Side-chain edits in a minibinder for a response regulator

The target is a response regulator receiver protein from Pseudoxanthomonas, possibly a single domain of it: MSAPAKVLLVEDQFELRDLLCDVLQDMGMEVRTADDGNAALRILEEWPCDVLFSDIHMPGGVDGLALAATLLERHPEARVILASGHPRYQLAPLPAGTRFLQKPFRLGQFTDLIREALPA

The starting design is a 68-residue minibinder: STAEVRALERRIRKLEDRLDFIKLAFQNGGFDRASPGIRAKAFRVAKHLVKKHARAVRAWEAAVRRAQ

A model of the two together, with the target as the first chain:
């Protein structure tokens, strides 16, 4: 049996961040959270994760694409799920190893993608 | 100011994204199998987001009037 998967959840709304953290922990994940891209980068420096979930579009200079690139550069085995209100064809190309989730999405889509991202 | 109006519009869109998520989760029974604590928290989150959205819309309306 492997150690719990590490998930970094990036979400700026405290209440939603707290709720989704509980959902992931109930699934058996080790979860850390960040409220913006800069906080997420700081966490990734000391705590590389197995799965990153983030919005693509975040203010403050560090977006989901930058987070994905940073994580995957050092840990190409990691998995990334990026969410957007825009359809995939309207976005810049996503990094290899990245899954896309168009908003709005179902909770089951979220949890299924996280489960699918876990190593076998 | 115009910058203030645009900032509030971005905040409103983000709140609407979150409301769409939570609404869809309830409509599809996504919290039905969750622990009672998670389900109760989901209701509280929905309530808080509705309140935040209403406040942001009122702030936006005021900002638009100031920019005219």
């Amino acid at each position: 049996m492997s150690a719990p998967a590490k998930v970094l959840l990036v979400e700026d709304q405290f209440e939603l961040r707290d709720l989704l953290c509980d959902v992931l922990q109930d699934m058996g994940m080790e979860v850390r959270t960040a409220d913006d891209g800069n906080a997420a980068l700081r966490i990734l420096e000391e705590w590389p994760c197995d799965v990153l979930f983030s919005d693509i579009h975040m203010p403050g200079g560090v977006d989901g694409l930058a987070l994905a690139a940073t994580l995957l550069e050092r840990h190409p085995e990691a998995r990334v799920i990026l969410a957007s209100g825009h359809p995939r064809y309207q976005l810049a190309p996503l990094p290899a190893g990245t899954r896309f989730l168009q908003k709005p999405f179902r909770l089951g889509q979220f949890t299924d993608l996280i489960r699918e991202a876990l190593p076998a | 100011s115009t910058a203030e109006v645009r900032a509030l519009e971005r905040r409103i869109r983000k709140l609407e994204d979150r409301l769409d998520f939570i609404k869809l989760a309830f409509q599809n029974g996504g919290f039905d199998r969750a622990s009672p604590g998670i389900r109760a928290k989901a209701f509280r989150v929905a309530k808080h987001l509705v309140k935040k959205h209403a406040r942001a819309v009122r702030a936006w309306e005021a900002a638009v009037r100031r920019a005219q």

The site combines a hydrophobic patch, formed by target Leu16, Leu19, Leu20, Val23, Phe105 and Leu107, with charged surroundings. The target's acidic residues here include Glu11, Asp12, Glu15, Asp18, Asp22 and Asp26, while one of its loops carries the basic Lys103 and Arg106. The binder meets this surface with two helices and their connecting loop.

Nothing here is measured in a lab: structures and outcomes both come from computer prediction. Each candidate is made from the best design so far and compared with it.

1. What happens with valine in place of binder Phe21, on the first helix? Result: The candidate comes out behind in the prediction, and phenylalanine stays. Its ring lies against target Leu16, Leu20, Phe105 and Leu107, and valine is probably too short to fill that space. The variant cannot be placed reliably on the target, so its own contacts are uncertain.

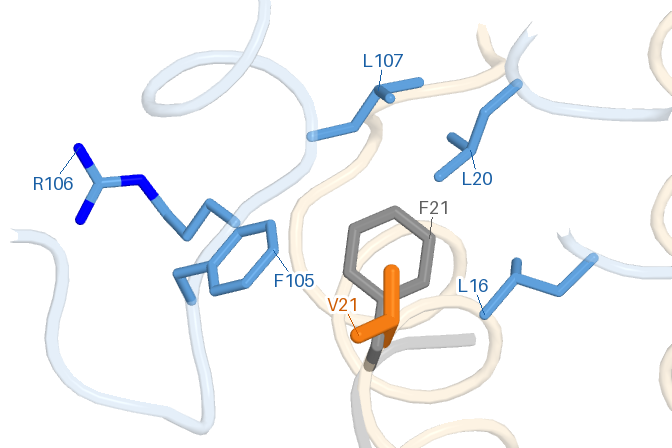
Valine (orange) in place of binder Phe21 (gray), with the variant laid onto the earlier pose beside target Leu16, Leu20, Phe105, Arg106 and Leu107 (blue). These views use one predicted model apiece and draw its polar contacts as dashes; a bond that most other predictions lack is treated as absent in the text.

2. How does glutamate fare in place of binder Leu24, a turn further along? Result: The prediction is essentially unchanged, so leucine remains. Leucine touches target Pro104 and Arg106, whereas glutamate keeps only the contact with Arg106. Despite the opposite charges, no salt bridge appears.

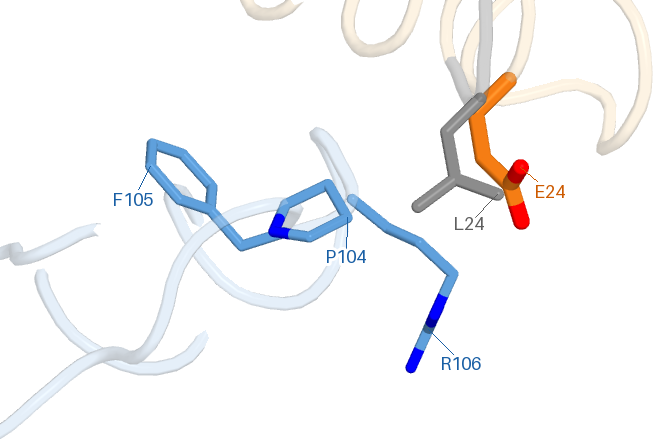
Glutamate in place of binder Leu24, near target Pro104, Phe105 and Arg106.

3. What does aspartate do in place of Gly30, in the binder's loop? Result: The edit is computed to be favorable and is carried forward. Glycine only grazes target Leu107. Aspartate rests against that residue, hydrogen-bonds to its backbone and forms a salt bridge with target Arg106. A short acidic side chain seems well suited to a spot that offers both a positive charge and an accessible backbone.

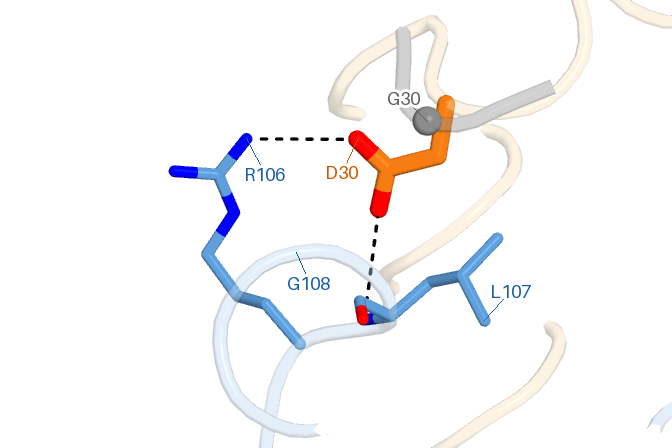
Aspartate in place of binder Gly30, with target Arg106, Leu107 and Gly108.

4. What about isoleucine in place of binder Leu49, on the second helix? Result: The calculation disfavors it, and leucine is retained. Both side chains touch target Gln13, so the local contacts do not explain the difference. Elsewhere, binder Asp30 loses its salt bridge with target Arg106. Isoleucine branches nearer the backbone and generally suits helices less well, but any link to that loss is conjecture.

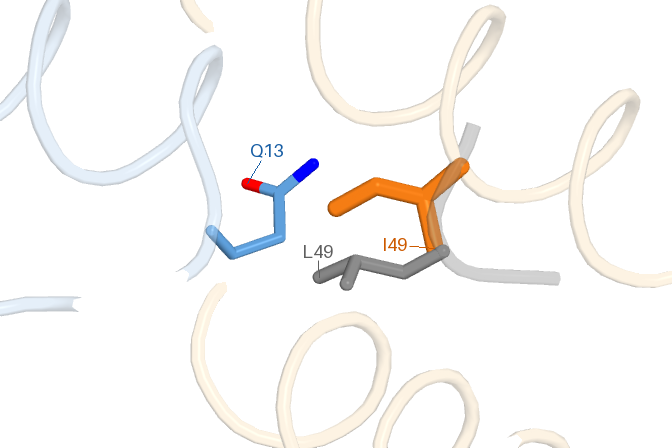
Isoleucine in place of binder Leu49, beside target Gln13.

5. How does the design respond to leucine in place of Asp30 in its loop? Result: It is expected to be a much weaker binder, so aspartate stays. The salt bridge to target Arg106 and the hydrogen bond to the backbone of target Leu107 disappear, leucine finds no lasting partner, and the binder sits differently on the target. A nonpolar side chain cannot replace those bonds, and its bulk may also be awkward here.

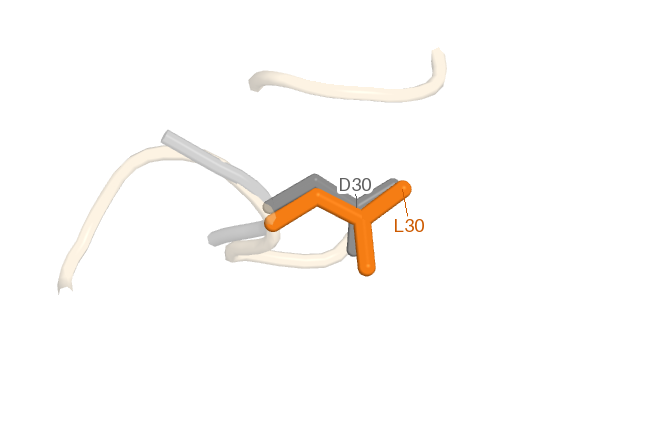
Leucine in place of binder Asp30, with the old binder laid onto the new pose and no target residue near enough to draw.

6. What follows from serine in place of binder Ala25, on the first helix? Result: This candidate comes out far ahead in the prediction and becomes the best design so far. Alanine has no consistent contact with the target, while serine hydrogen-bonds to the backbone of target Leu107. Binder Phe21 and Asp30 also gain contact with target Arg106, and binder Leu24 with target Pro104. The added hydroxyl plausibly helps seat the binder along this whole target loop.

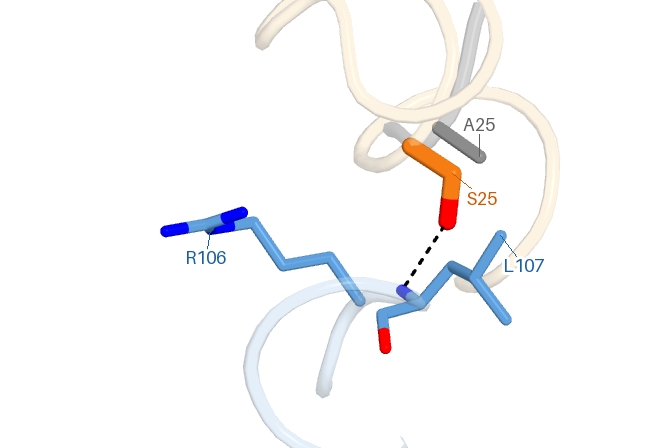
Serine in place of binder Ala25, next to target Arg106 and Leu107.

7. What is the joint effect of aspartate in place of binder Arg18, on the first helix, and phenylalanine in place of binder Ala34, in the loop? Result: The pair is favored by the calculation, and both edits are carried forward. Arginine forms salt bridges with target Glu11, Asp12 and Asp55 but lies near the positive target Lys103. Aspartate gives up those bridges, still touches target Leu16 and has its own like-charged neighbor in target Glu11. In the loop, where alanine makes no stable contact, phenylalanine reaches target Val23, Asp26, Met27 and Leu107. Meanwhile, binder Lys14 gains a salt bridge to target Glu11, binder Lys52 gains a hydrogen bond to target Gln13, and binder Val45 leaves target Leu19. Because the edits arrive together, neither can be given the credit.

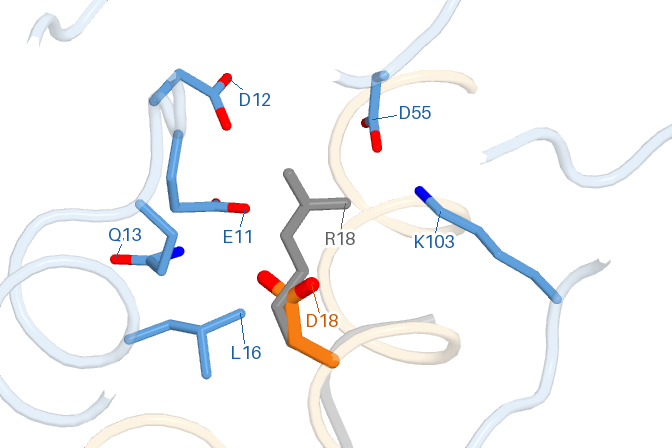
Aspartate in place of binder Arg18, among target Glu11, Asp12, Gln13, Leu16, Asp55 and Lys103.

8. How does tryptophan fare in place of binder Ile38, on the second helix? Result: The edit is computed to be unfavorable and is dropped. Isoleucine sits against target Asp22, Val23 and Asp26. Tryptophan still touches the aspartates but trades Val23 for target Leu19. At the same time, binder Ala42 loses contact with that leucine, and binder Phe34 with target Asp26, suggesting that the large ring crowds its neighbors.

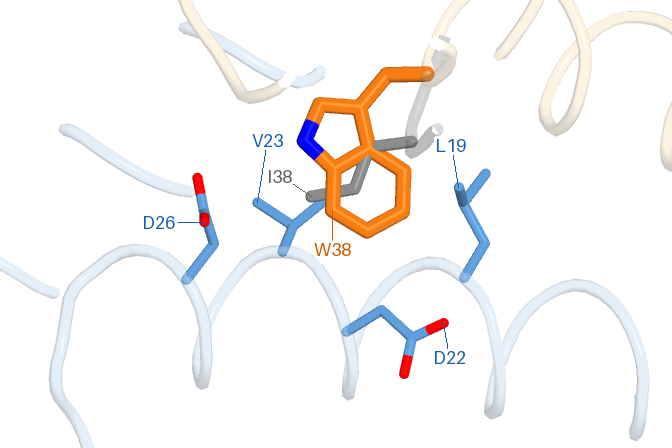
Tryptophan in place of binder Ile38, with target Leu19, Asp22, Val23 and Asp26.

9. What happens with glutamate in place of Phe34 in the binder's loop? Result: The candidate comes out about level in the prediction, and phenylalanine stays. Glutamate still touches target Val23 and Leu107, but loses target Met27 and brings a negative charge close to target Asp26. Binder Ser35 loses its hydrogen bond to that aspartate, while binder Val45 regains target Leu19. The ring's broader contact appears dispensable.

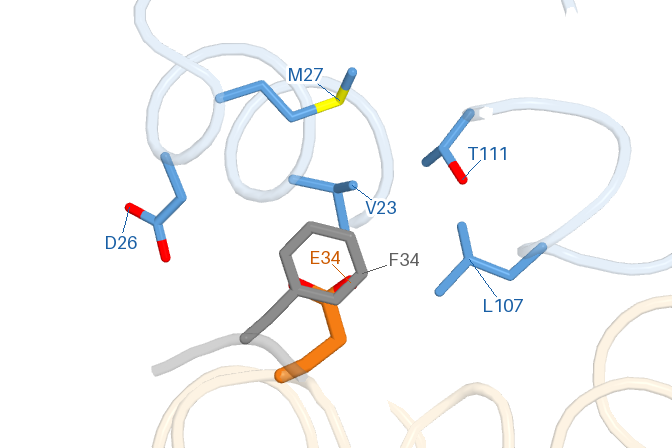
Glutamate in place of binder Phe34, near target Val23, Asp26, Met27 and Leu107.

10. And what about a positive charge, with lysine in place of binder Phe34? Result: The calculation shows no real preference, so the best design so far stands. Lysine only brushes target Val23 and Leu107, and the hydrogen bond from binder Ser35 to target Asp26 is again lost. Added contacts, from binder Lys41 to target Asp18 and from binder Val45 to target Leu19, may compensate, or this position may simply be permissive.

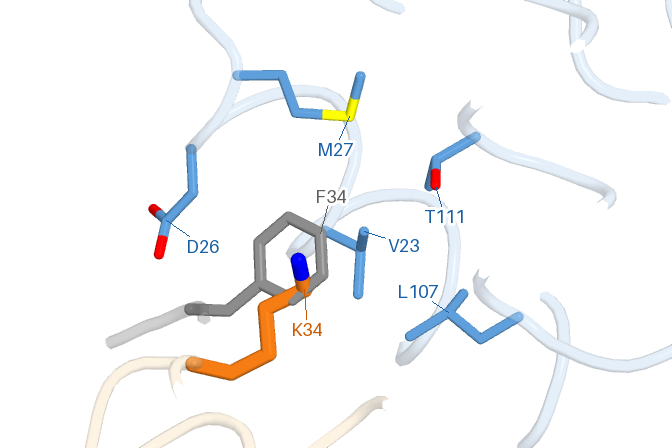
Lysine in place of binder Phe34, near target Val23, Asp26, Met27 and Leu107.

11. What does glutamate do in place of binder Lys52, on the second helix? Result: Predicted binding is about the same, and lysine is kept. Lysine hydrogen-bonds to target Gln13 and forms a salt bridge with target Glu15, whereas glutamate has no persistent contact. Those bonds may be worth little because water competes well for polar groups at the edge of an interface.

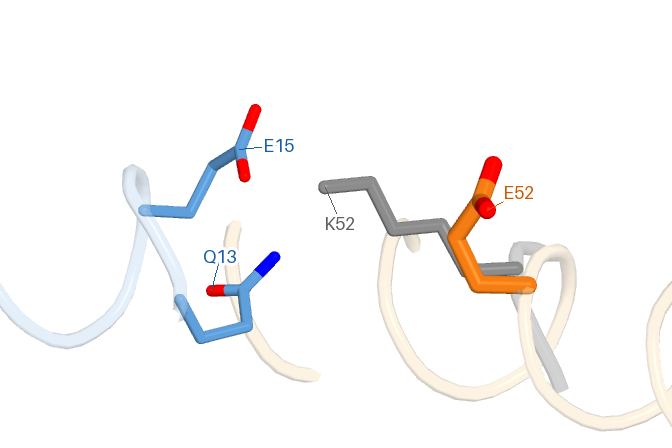
Glutamate in place of binder Lys52, with target Gln13 and Glu15.

12. How does glutamate in place of binder Leu24 behave now that serine sits next door? Result: Once more the computed effect is neutral, and leucine remains. Leucine's contact with target Pro104 gives way to glancing contacts with target Phe105 and Arg106. The same outcome in two backgrounds suggests that this first-helix position need not be hydrophobic.

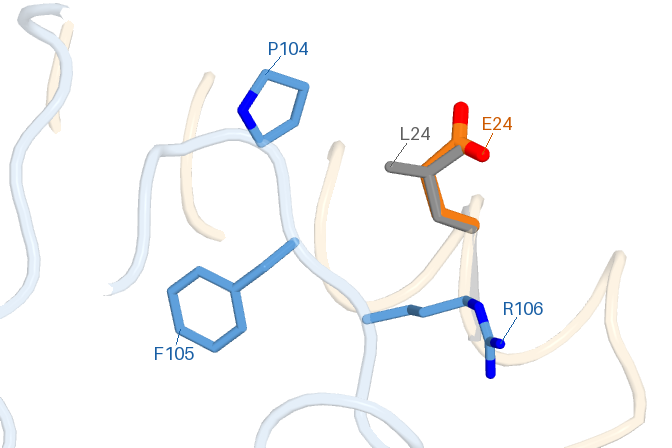
Glutamate in place of binder Leu24, beside target Pro104, Phe105 and Arg106.

13. What comes of methionine in place of binder Lys41, on the second helix? Result: The calculation strongly disfavors the edit, so lysine stays. Lysine lies against target Leu19 and forms salt bridges with target Asp18 and Asp22. Methionine is similarly long but uncharged, and it holds no regular contact as the binder adopts a different pose. The positive charge probably helps fix the binder's position along this acidic target helix.

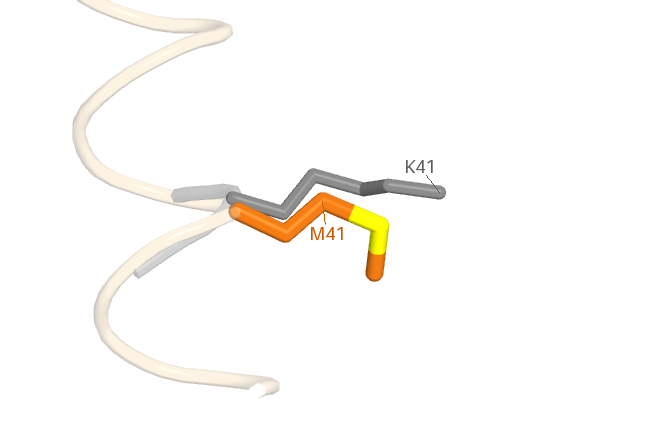
Methionine in place of binder Lys41, with the old binder overlaid on the new pose and no target residue close enough to show.

14. What is the effect of isoleucine in place of Phe34 in the binder's loop? Result: The candidate is expected to bind about as well, and phenylalanine is retained. Of the ring's contacts with target Val23, Asp26, Met27 and Leu107, isoleucine keeps only Val23, and binder Ser35 no longer hydrogen-bonds to target Asp26. With aromatic, aliphatic, acidic and basic side chains all faring alike, this position seems to demand no particular chemistry.

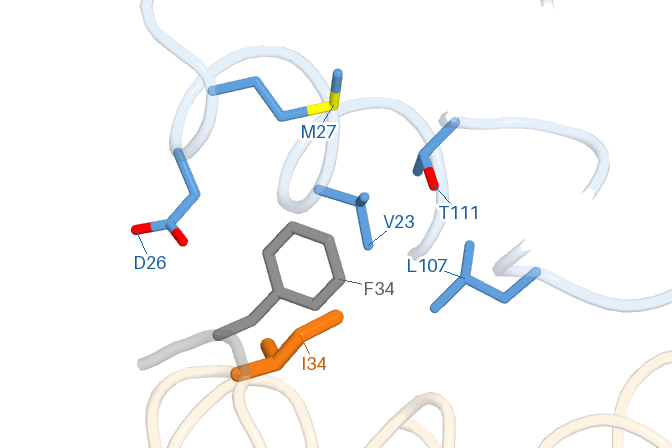
Isoleucine in place of binder Phe34, with target Val23, Asp26, Met27 and Leu107.

15. How does leucine fare in place of binder Asp17, on the first helix? Result: The prediction hardly moves, and aspartate stays. Aspartate rests against target Lys103 and forms a salt bridge with it. Leucine loses the bridge but touches both Lys103 and target Pro104, and binder Asp20 also gains contact with that proline. The extra packing may offset the lost charge pair.

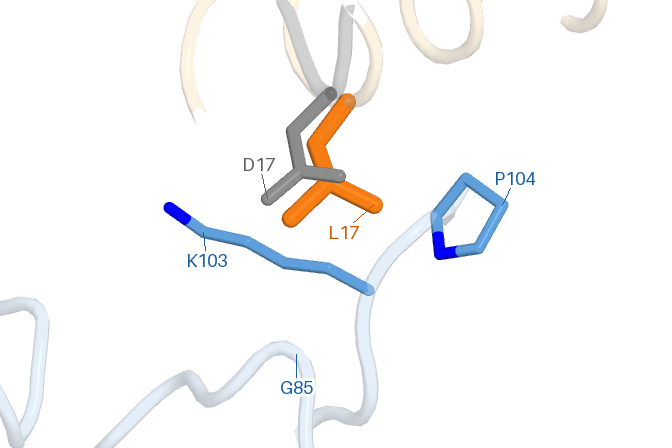
Leucine in place of binder Asp17, near target Gly85, Lys103 and Pro104.

16. What happens with tryptophan in place of Asp30 in the binder's loop? Result: The candidate is expected to be a weaker binder and is set aside. By now aspartate touches target Arg106 and Leu107, forms a salt bridge with the arginine and hydrogen-bonds to the backbone of target Gly108. Tryptophan lies against Leu107 and Gly108 without those polar bonds, and binder Asn28 loses contact with target Arg106. As with leucine, hydrophobic bulk seems a poor substitute for the carboxylate.

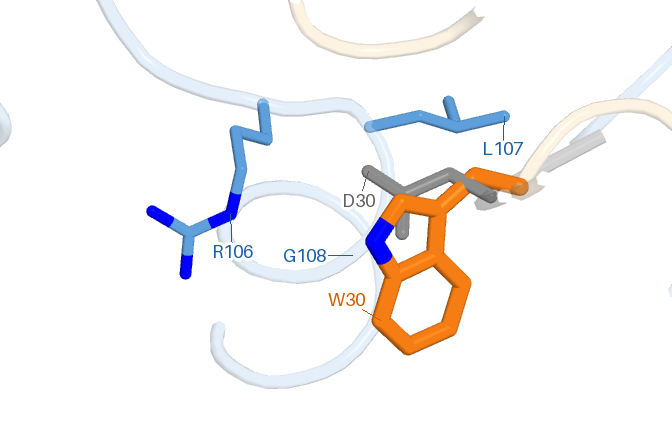
Tryptophan in place of binder Asp30, with target Arg106, Leu107 and Gly108.

The best design overall is candidate 7, which comes out far ahead of the start in the prediction and has a confidently modelled interface. This binder carries aspartate in place of Arg18, serine in place of Ala25, aspartate in place of Gly30 and phenylalanine in place of Ala34.

Its sequence is: STAEVRALERRIRKLEDDLDFIKLSFQNGDFDRFSPGIRAKAFRVAKHLVKKHARAVRAWEAAVRRAQ

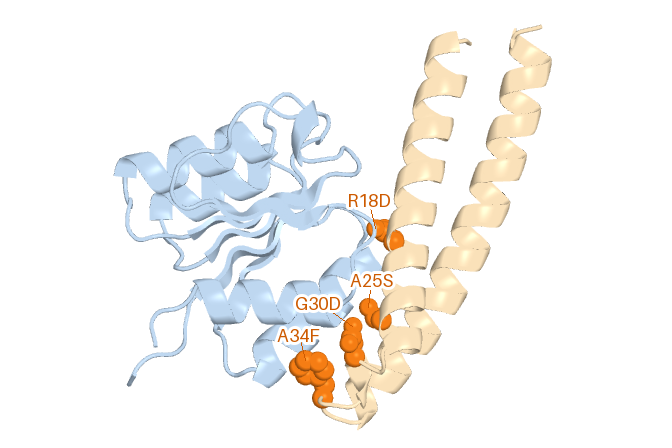
The whole final complex, with the target pale blue, the binder pale orange and the side chains that differ from the start as orange spheres.

What does this target want from a binder? The predictions favor a filled hydrophobic patch with well-placed polar anchors around it. Binder Phe21 supplies a large ring for the patch. Binder Ser25 and Asp30 offer short polar side chains to the backbone at target Leu107 and Gly108, with the aspartate also pairing with target Arg106. Binder Lys41 brings a positive charge to target Asp18 and Asp22. The binder's Asp18 and Phe34 are favored as a pair, though their separate contributions remain unresolved.

The calculations argue against shrinking binder position 21 to valine, putting a bulky hydrophobic residue at 30 or removing the charge at 41. They also prefer isoleucine to tryptophan at 38, and leucine to isoleucine at 49. Binder positions 17, 24, 34 and 52 tolerate the edits tried, even where a salt bridge is lost, so a contact in a predicted structure does not by itself show that the design depends on it.